# Varying an antibody Fv against a DUF7673 protein

An arginine stands out in the binding site on this target, a DUF7673 domain-containing protein from Pseudomonadota. It sits in a helix just after a proline-containing loop, offering a positive charge, several hydrogen-bond donors and a long side chain to lean against.

Target sequence: MIPGTSATTPPQRRPVILHVSFDEAGAAIGRLLAIAMPPTRAAETGASWKVADFLLAWWNGDECGHFPIIHLCNVDAVIAEDMLTIMAYLAQESTTYADAWGYRDAMGDLWVRYRGDPAEAV

Starting Fv: VH: QVQLVQSGAEVKKPGASVKVSCKASGYTYTMGLAHWVRQAPGQGLEWMGYIYLSIGDTNYHQNFKDRVTMTRDTSISTAYMELSRLRSDDTAVYYCARQGPSRDTGDAFDPWGQGTTVTVSS VL: DIVMSQSPSSLSASVGDRVTITCKSSQSLYNDKDKKNALAWYQQKPGKSPKLLIYWASSRESGVPDRFSGSGSGTDFTLTISSLQPEDFATYYCQQSYDGYTFGQGTKLEIK

This is the structural model for those sequences.
């Protein structure tokens, strides 16, 4: 026998996924949408852009871009908590988009705001 | 072509309320913001507030905050503005106007509704 | 509120004239994220709703004739009509959207 391989137990997996309700996830999405969509362009912040990247990556990452994980270090803690709340809900459920909370139109507006509408190029 | 069509002229007594509707005709795949602007006879344009059509968030100018309510019904593409406790100096043309989500057009208002004349007299 | 001051309040001019209308804001309208000024110009004819002419201080809206141009930056902005046409007699408003939404008091352009 090689003693070290079966005689030592690896540390137990610490559960990190907390139960998040549908309503809690919806509220987090709503707060993030408000940060990403201030009424004027001048009111946008660096956080506005990072939150938009996060939401669009979830909604359609293949066409709407990516969210670099390092950006969790560059937003306020309450924003990062809302991002984690959404991810925790998604880890518990098999398939869900912002549309399930009635945010489809808001995501369309967000898409055009931060990615440009392909129809406008013509 | 998106057009904004407003409800018809209203004659009200002091102390009453008025509710003006603004319906988008034609198809649009983005919601944006609906703004309300009034113009007293012979006077300039006065911004009253907005509603974010996709998420329902509102912001009212301080002069109207106590008396104005802005709502929307996205199923019929209609925004509403209700002004309560009317006074004779509320006599004006009330316009709705759209601010689209695209960065290319900035924060400008286009299109505008045709206006709704509200007359407040004893 | 950011205060928007237009000058002149009224102006008389003839067809073919070059007209300049100015708009001053109480603080800078320059948006350093988009590198543009949050200023728009509207035309309003009697009994009609306003019509967008210029956005981002200098960008012409689709369908607006080339004789209309916007310029300026920061706090000082200008609408120029290079050769007046009969249909250009109207009231013109500037609007800021840097912090809230504020219109200038208007400039009435009349036929001489």
């Amino acid at each position: 026998m090689i003693p070290g391989t079966s005689a030592t137990t690896p540390p137990q997996r610490r559960p990190v996924i907390l139960h998040v309700s549908f309503d809690e996830a919806g509220a987090a999405i709503g707060r993030l949408l408000a940060i990403a969509m201030p009424p004027t362009r001048a009111a946008e912040t660096g956080a506005s852009w990072k939150v938009a990247d996060f939401l669009l990556a979830w909604w359609n990452g293949d066409e709407c871009g990516h969210f670099p994980i390092i950006h969790l270090c560059n937003v306020d803690a309450v924003i990062a908590e809302d991002m984690l709340t959404i991810m925790a809900y998604l880890a518990q459920e098999s398939t869900t988009y912002a549309d399930a909370w009635g945010y489809r139109d808001a995501m369309g507006d967000l898409w055009v705001r931060y990615r440009g509408d392909p129809a406008e190029a013509v | 072509q998106v057009q904004l069509v407003q409800s018809g002229a209203e004659v009200k007594k002091p102390g009453a309320s008025v509710k003006v509707s603004c319906k988008a005709s034609g198809y649009t795949y983005t919601m944006g913001l609906a703004h309300w602007v009034r113009q007293a006879p012979g006077q300039g344009l006065e911004w009253m507030g907005y509603i974010y059509l996709s998420i329902g968030d509102t912001n009212y100018h301080q002069n109207f905050k106590d008396r104005v309510t802005m709502t929307r019904d996205t199923s019929i593409s209609t925004a509403y503005m209700e002004l309560s406790r009317l006074r004779s100096d509320d006599t004006a043309v009330y316009y709705c106007a759209r601010q689209g989500p695209s960065r290319d057009t900035g924060d400008a208002f286009d299109p505008w509704g045709q206006g709704t004349t509200v007359t407040v007299s004893s | 509120d950011i205060v928007m001051s237009q000058s002149p309040s009224s102006l008389s001019a003839s067809v073919g004239d070059r007209v300049t209308i100015t708009c001053k804001s109480s603080q800078s309208l320059y948006n350093d994220k988009d590198k543009k000024n949050a200023l728009a110009w509207y035309q309003q004819k009697p009994g009609k709703s306003p019509k967008l002419l210029i956005y981002w201080a200098s960008s012409r809206e689709s369908g607006v004739p080339d004789r209309f141009s916007g310029s300026g930056s920061g706090t000082d902005f200008t609408l120029t009509i290079s050769s007046l046409q009969p249909e250009d007699f109207a009231t013109y408003y500037c609007q800021q959207s840097y912090d809230g939404y504020t219109f200038g008091q208007g400039t009435k352009l009349e036929i001489k």

That arginine is target R41. Residues are numbered sequentially along each chain, without an antibody numbering scheme, and binder residues are marked VH or VL. All structures and binding outcomes here come from computation, and none has been measured. Each candidate is built on and compared with the template, meaning the best design so far.

## 1. VH Y52R/D107L

VH Y52, in CDR-H2, rests against target M37 and hydrogen-bonds to target R113. VH D107, in CDR-H3, touches target T40 and holds target R41 through a salt bridge and a hydrogen bond to its backbone.

Replacing them with arginine and leucine is predicted to be severely damaging, and no reliable complex emerges. Losing the salt bridge and placing a positive charge near target R113 could both contribute, but their effects cannot be separated.

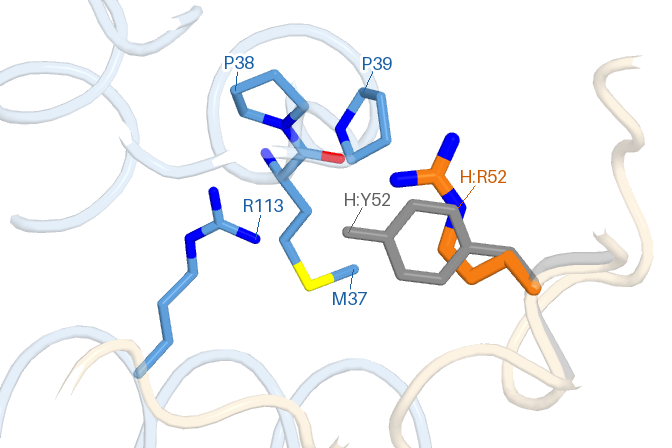
VH Y52R is overlaid on the template's pose, with the old side chain gray, the new one orange, and target M37, P38, P39 and R113 blue. Each close-up shows one of several predicted models, with close polar atoms joined by dashes; the text counts only contacts that most of the models share.

## 2. VH P101N/VL S97T

VH P101, in CDR-H3, lies against target D109 and V112 while its backbone hydrogen-bonds to target R41. VL S97, in CDR-L3, only grazes target T40.

Asparagine and threonine together are predicted to be very harmful. The Fv cannot be placed with confidence. A change in loop shape is conceivable, though either replacement could be responsible.

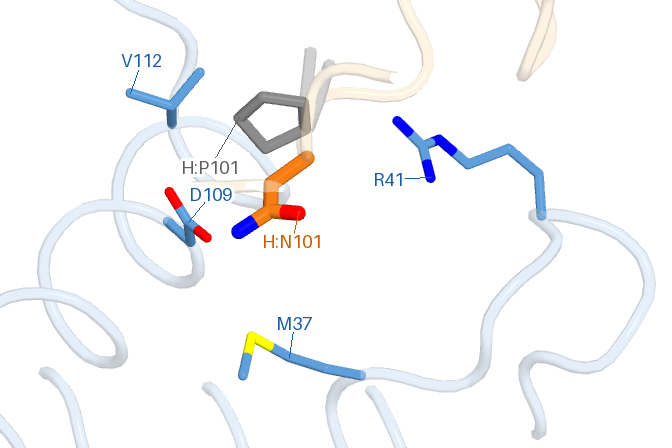
VH P101N is overlaid on the template's pose beside target M37, R41, D109 and V112.

## 3. VH Y52N

Here only VH Y52, the partner of target M37 and R113, changes. The smaller, polar asparagine is predicted to be strongly damaging and leaves the binding geometry uncertain. In this setting, it may be too short to take over the tyrosine's contacts.

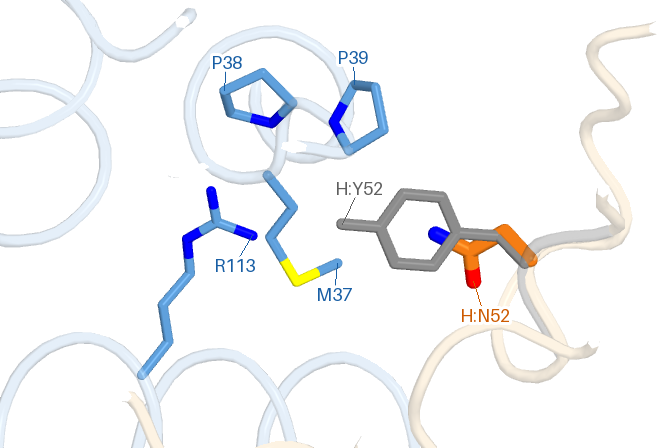
VH Y52N is superimposed on the template's pose near target M37, P38, P39 and R113.

## 4. VL G100L

VL G100, in CDR-L3, has no side chain and makes only faint contact with target T40. Leucine is predicted to be helpful, and this candidate becomes the template.

The leucine itself just brushes target P39 and T40, but VL Y101 now packs against target P39, and VH I55 against target M37. The benefit may therefore be indirect, with the added bulk settling other residues onto the target loop.

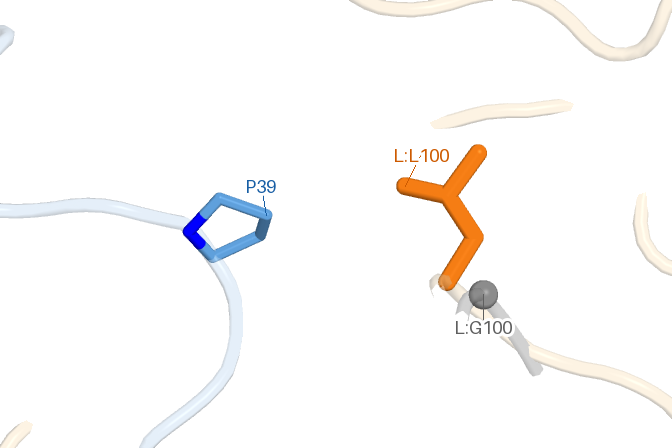
VL G100L is shown beside target P39.

## 5. VH R103K

VH R103, in CDR-H3, forms a salt bridge with target E44 and lies along target R41, W49 and R113, despite sharing the charge of the two arginines. Lysine keeps that charge.

The replacement is predicted to be very harmful, yielding no dependable pose. Charge alone seems insufficient. Arginine's flat guanidinium group can stack against aromatic rings and other arginines, which lysine's amine does poorly.

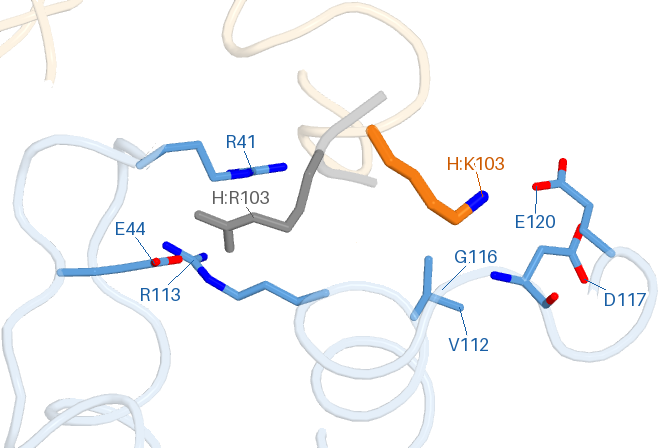
VH R103K is overlaid on the template's pose among target R41, E44, V112, R113, G116, D117 and E120.

## 6. VH Y52N

Asparagine is now tried in the template carrying VL G100L, where VH Y52 still contacts target M37 and R113. It is again predicted to be severely damaging, with no trustworthy placement of the Fv. The VL leucine apparently does not make up for the missing tyrosine.

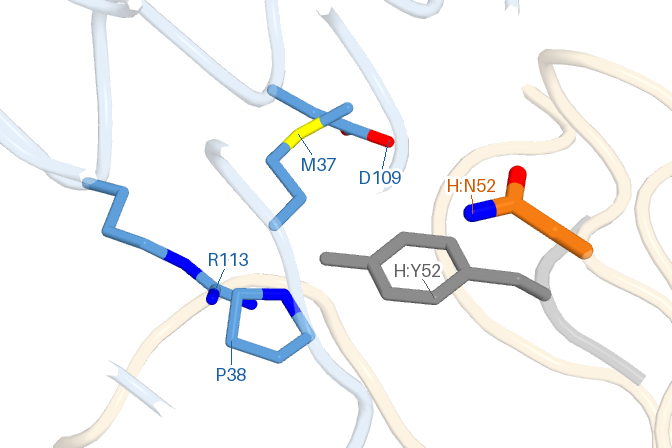
VH Y52N is shown with target M37, P38, D109 and R113.

## 7. VH D57V

VH D57, in CDR-H2, sits at the edge of the interface, scarcely reaching target A34. Valine is predicted to be advantageous and joins VL G100L in the template.

Its contact with target A34 is just as light, so the contacts do not explain the gain. A nonpolar side chain may simply suit the alanine's surroundings better than a carboxylate, which prefers to stay hydrated.

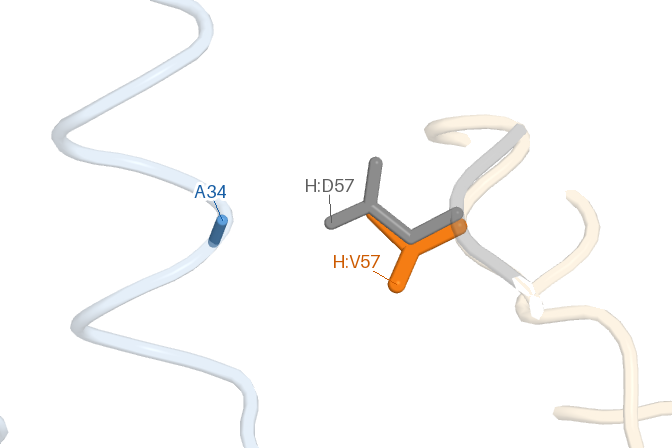
VH D57V is shown next to target A34.

## 8. VH P101T

Threonine replaces the proline that meets target D109 and V112 and bonds through its backbone to target R41. It is predicted to be tolerated, without improving on the template.

The backbone bond and the contact with target D109 survive. Packing against target V112 is lost at this position, while VH T30 gains contact with target D109. The proline ring appears dispensable.

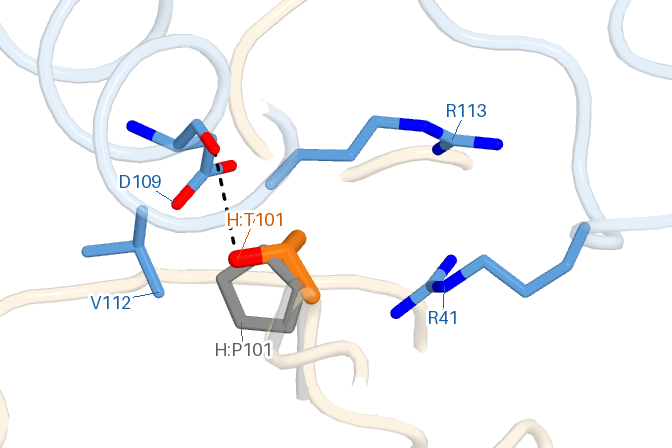
VH P101T is shown with target R41, D109, V112 and R113.

## 9. VH L33I

VH L33, in CDR-H1, leans on target P39. Its isomer isoleucine is predicted to be harmless, and the template stays as it is. The same contact forms, suggesting that the target proline accepts either branching pattern in a hydrophobic neighbor of this size.

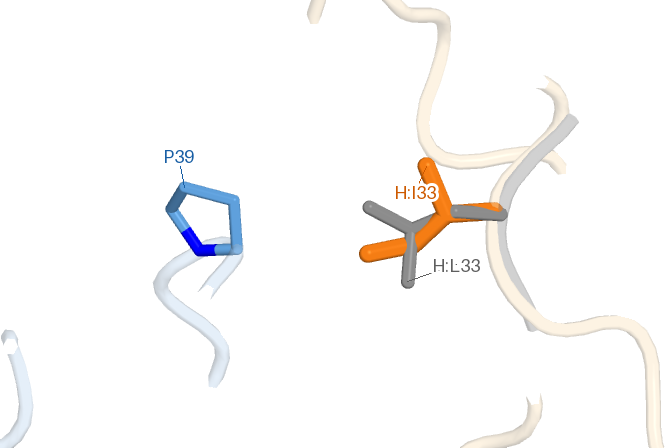
VH L33I is shown beside target P39.

## 10. VL N31L/Y101F

VL N31, in CDR-L1, touches target A42. VL Y101, in CDR-L3, covers target P39 and T40 and hydrogen-bonds to that proline's backbone.

The pair is predicted to be tolerated but brings no gain and is not kept. Leucine and phenylalanine preserve the packing, the hydrogen bond disappears, and VL K33 gains contact with target W49. The tyrosine's ring probably matters more than its hydroxyl, although the two replacements could offset each other.

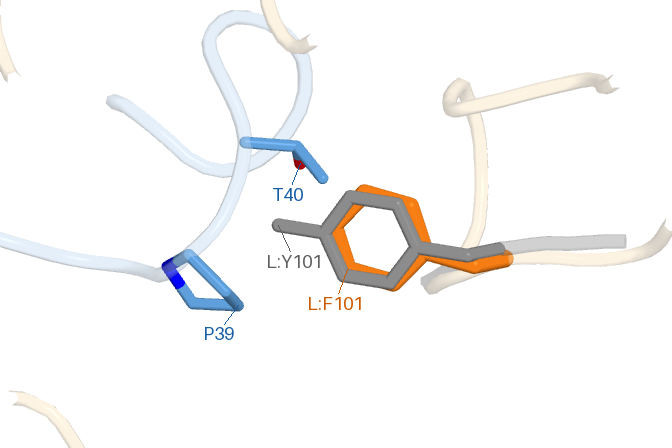
VL Y101F is shown with target P39 and T40.

## 11. VL K33I/W56E

VL K33, in CDR-L1, lies against target E44, and VL W56, in CDR-L2, against target R41. Changing them to isoleucine and glutamate is predicted to be very harmful.

The isoleucine hardly reaches target E44, and the glutamate finds no lasting partner. VH P101 and S102 also lose their backbone bonds to target R41, and VH P101 leaves target D109. The tryptophan may help position the target arginine for those bonds, though removing a lysine near a target glutamate could also hurt.

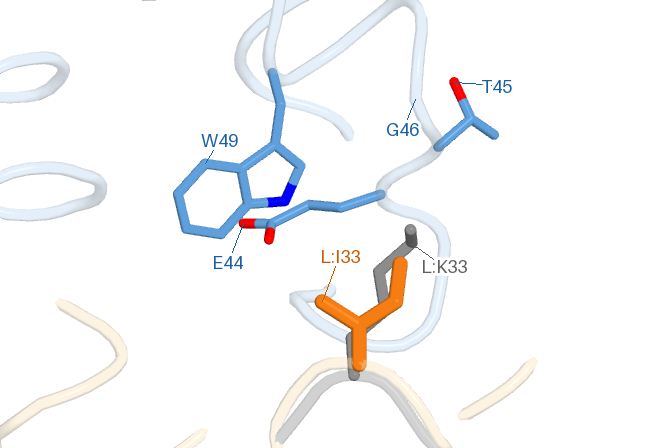
VL K33I is shown near target E44, T45, G46 and W49.

## 12. VH R103E/VL Y98S

This candidate reverses the charge of VH R103, which pairs with target E44 and contacts target R41 and W49. It also trims VL Y98, which covers target A42, to serine.

The combination is predicted to be strongly damaging. The glutamate forms a salt bridge with target R41, but the contacts with target E44 and W49 go, and the serine makes no stable contact. VH P101 and S102 lose the same interactions as in candidate 11. One new charge pair apparently cannot repay these losses, whichever replacement drives them.

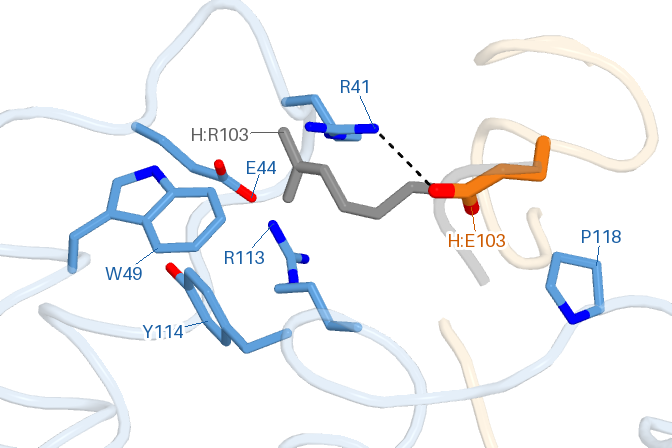
VH R103E is shown among target R41, E44, W49, R113, Y114 and P118.

## 13. VH D104N

VH D104, in CDR-H3, sits near another negative residue, target E120. Neutral asparagine is predicted to be harmless, with no advantage that would change the template. It removes the like-charge pairing and only skims target D117 and E120, so the repulsion was probably minor.

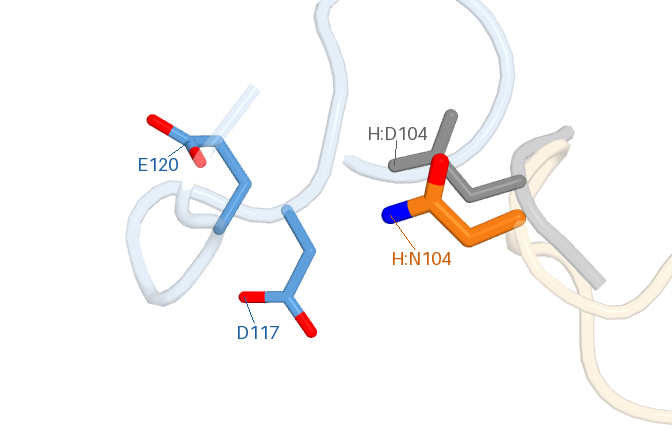
VH D104N is shown near target D117 and E120.

## 14. VH G32H

VH G32, in CDR-H1, hydrogen-bonds to target D109 through its backbone. Histidine is predicted to be harmful, though less so than the earlier setbacks.

The histidine touches and hydrogen-bonds to target D109, and VH G106 gains a backbone bond to target R41. However, VH T30 leaves target V112, and VH M31 loses both its contact with target D105 and its backbone bond to target D109. Glycine's small size likely lets the whole loop lie close to this helix.

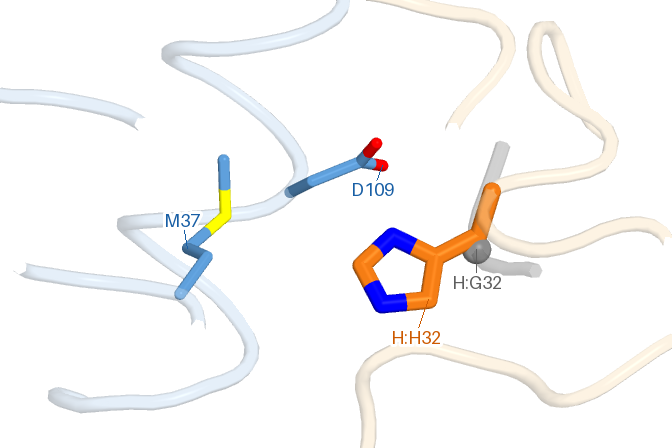
VH G32H is shown with target M37 and D109.

## 15. VH G100E

VH G100, in CDR-H3, is in marginal contact with target R41. Glutamate is predicted to be tolerated, leaving the template unchanged.

Contact with the target arginine remains slight, with no salt bridge, and VH D104 now lies near the like-charged target D117. An opposite charge presumably helps only when it points toward its partner.

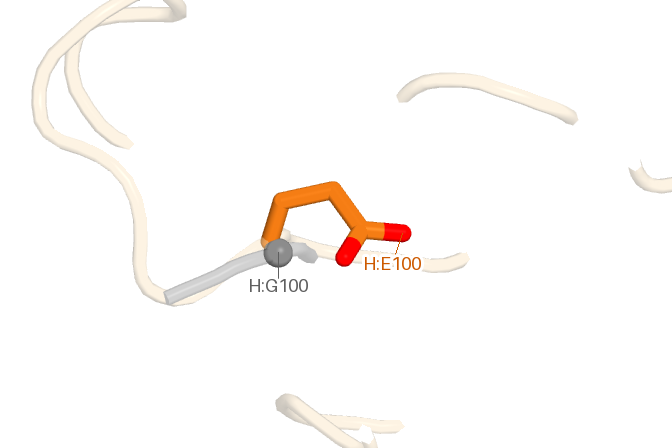
VH G100E is shown with no target residue near enough to draw.

## 16. VH P101A

Alanine takes the place of the proline that contacts target R41, D109 and V112. It is predicted to be harmless but no better, so proline stays.

Like threonine, alanine keeps the backbone bond to target R41 and the contact with target D109, which VH T30 also picks up. This position seems to work largely through its backbone. The loss in candidate 2 may thus reflect asparagine in particular, VL S97T, or their combination.

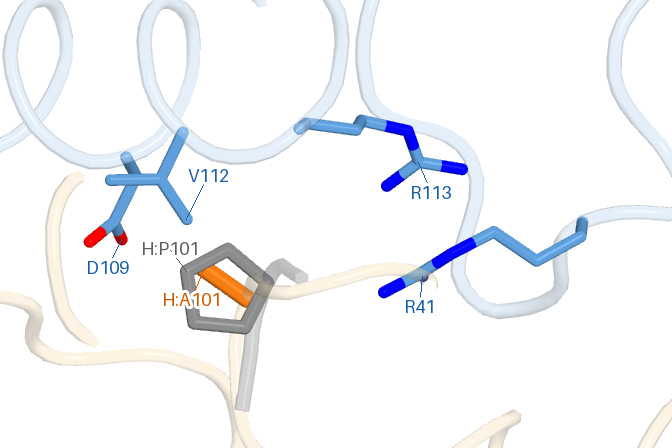
VH P101A is shown beside target R41, D109, V112 and R113.

## 17. VH Y52N/VL Y101F

Two tyrosines change together. VH Y52 contacts target M37 and hydrogen-bonds to target R113, while VL Y101 covers target P39 and T40 and bonds to that proline's backbone.

The pair is predicted to be advantageous and becomes the template. The asparagine only grazes target M37, and the phenylalanine keeps the ring contacts without the hydrogen bond. VH I55 gains packing against target A34, and VH G106 gains a backbone bond to target R41. Meanwhile, VH S54 loses a hydrogen bond to target D109, and VH R103 no longer packs against target R41.

These shifts suggest that the Fv reseats slightly, but they do not clearly explain the reversal. VH Y52N alone is predicted to be very harmful in two templates lacking VH D57V, and VL Y101F is otherwise seen only in a neutral pair. The asparagine may depend on the valine, the phenylalanine or both, so neither new replacement can take sole credit.

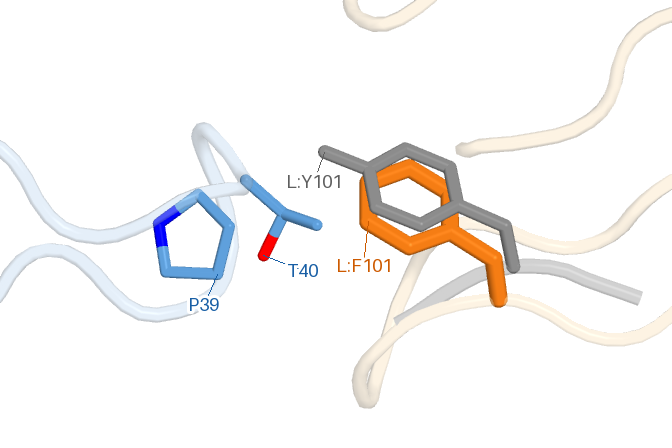
VL Y101F is shown next to target P39 and T40.

## The resulting design

Candidate 17 is the best overall, carrying VH Y52N/D57V and VL G100L/Y101F. It is predicted to be far better than the starting Fv, and its interface is modelled with confidence.

Final Fv: VH: QVQLVQSGAEVKKPGASVKVSCKASGYTYTMGLAHWVRQAPGQGLEWMGYINLSIGVTNYHQNFKDRVTMTRDTSISTAYMELSRLRSDDTAVYYCARQGPSRDTGDAFDPWGQGTTVTVSS VL: DIVMSQSPSSLSASVGDRVTITCKSSQSLYNDKDKKNALAWYQQKPGKSPKLLIYWASSRESGVPDRFSGSGSGTDFTLTISSLQPEDFATYYCQQSYDLFTFGQGTKLEIK

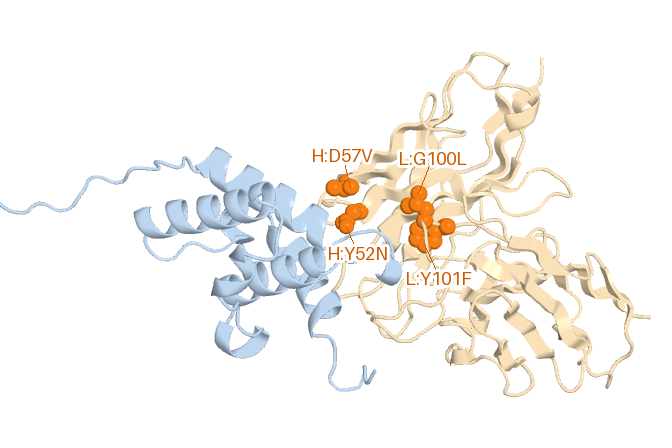
The whole final complex is shown with the target pale blue, the binder pale orange, and the side chains that differ from the start as orange spheres.

## What this target wants from a binder

The predictions favor surrounding target R41 with varied partners: a carboxylate at VH D107, an aromatic face at VL W56, and backbone hydrogen bonds from VH G100, P101 and G106. Nearby, they favor arginine at VH 103, which pairs with target E44 and lies against target W49 and R113.

Target P39 and T40 suit aromatic and aliphatic neighbors, including VH Y50, leucine or isoleucine at VH 33, and a ring at VL 101 with leucine beside it at VL 100. VL Y98 covers target A42. VH I55 supplies hydrophobic contact with target L33, A34 and M37, and valine is preferred over aspartate at VH 57. Along the helix bearing target D109, glycine at VH 32 appears to keep the CDR-H1 backbone within bonding reach.

The predictions argue against bulk at VH 32, lysine at VH 103, and combinations that strip away the partners of target R41, A42 and E44. Changes that merely look complementary in charge bring no gain at VH 100 or 104. At VH 52, they favor asparagine only alongside the other final replacements, so a result at that position should be checked again whenever the template changes.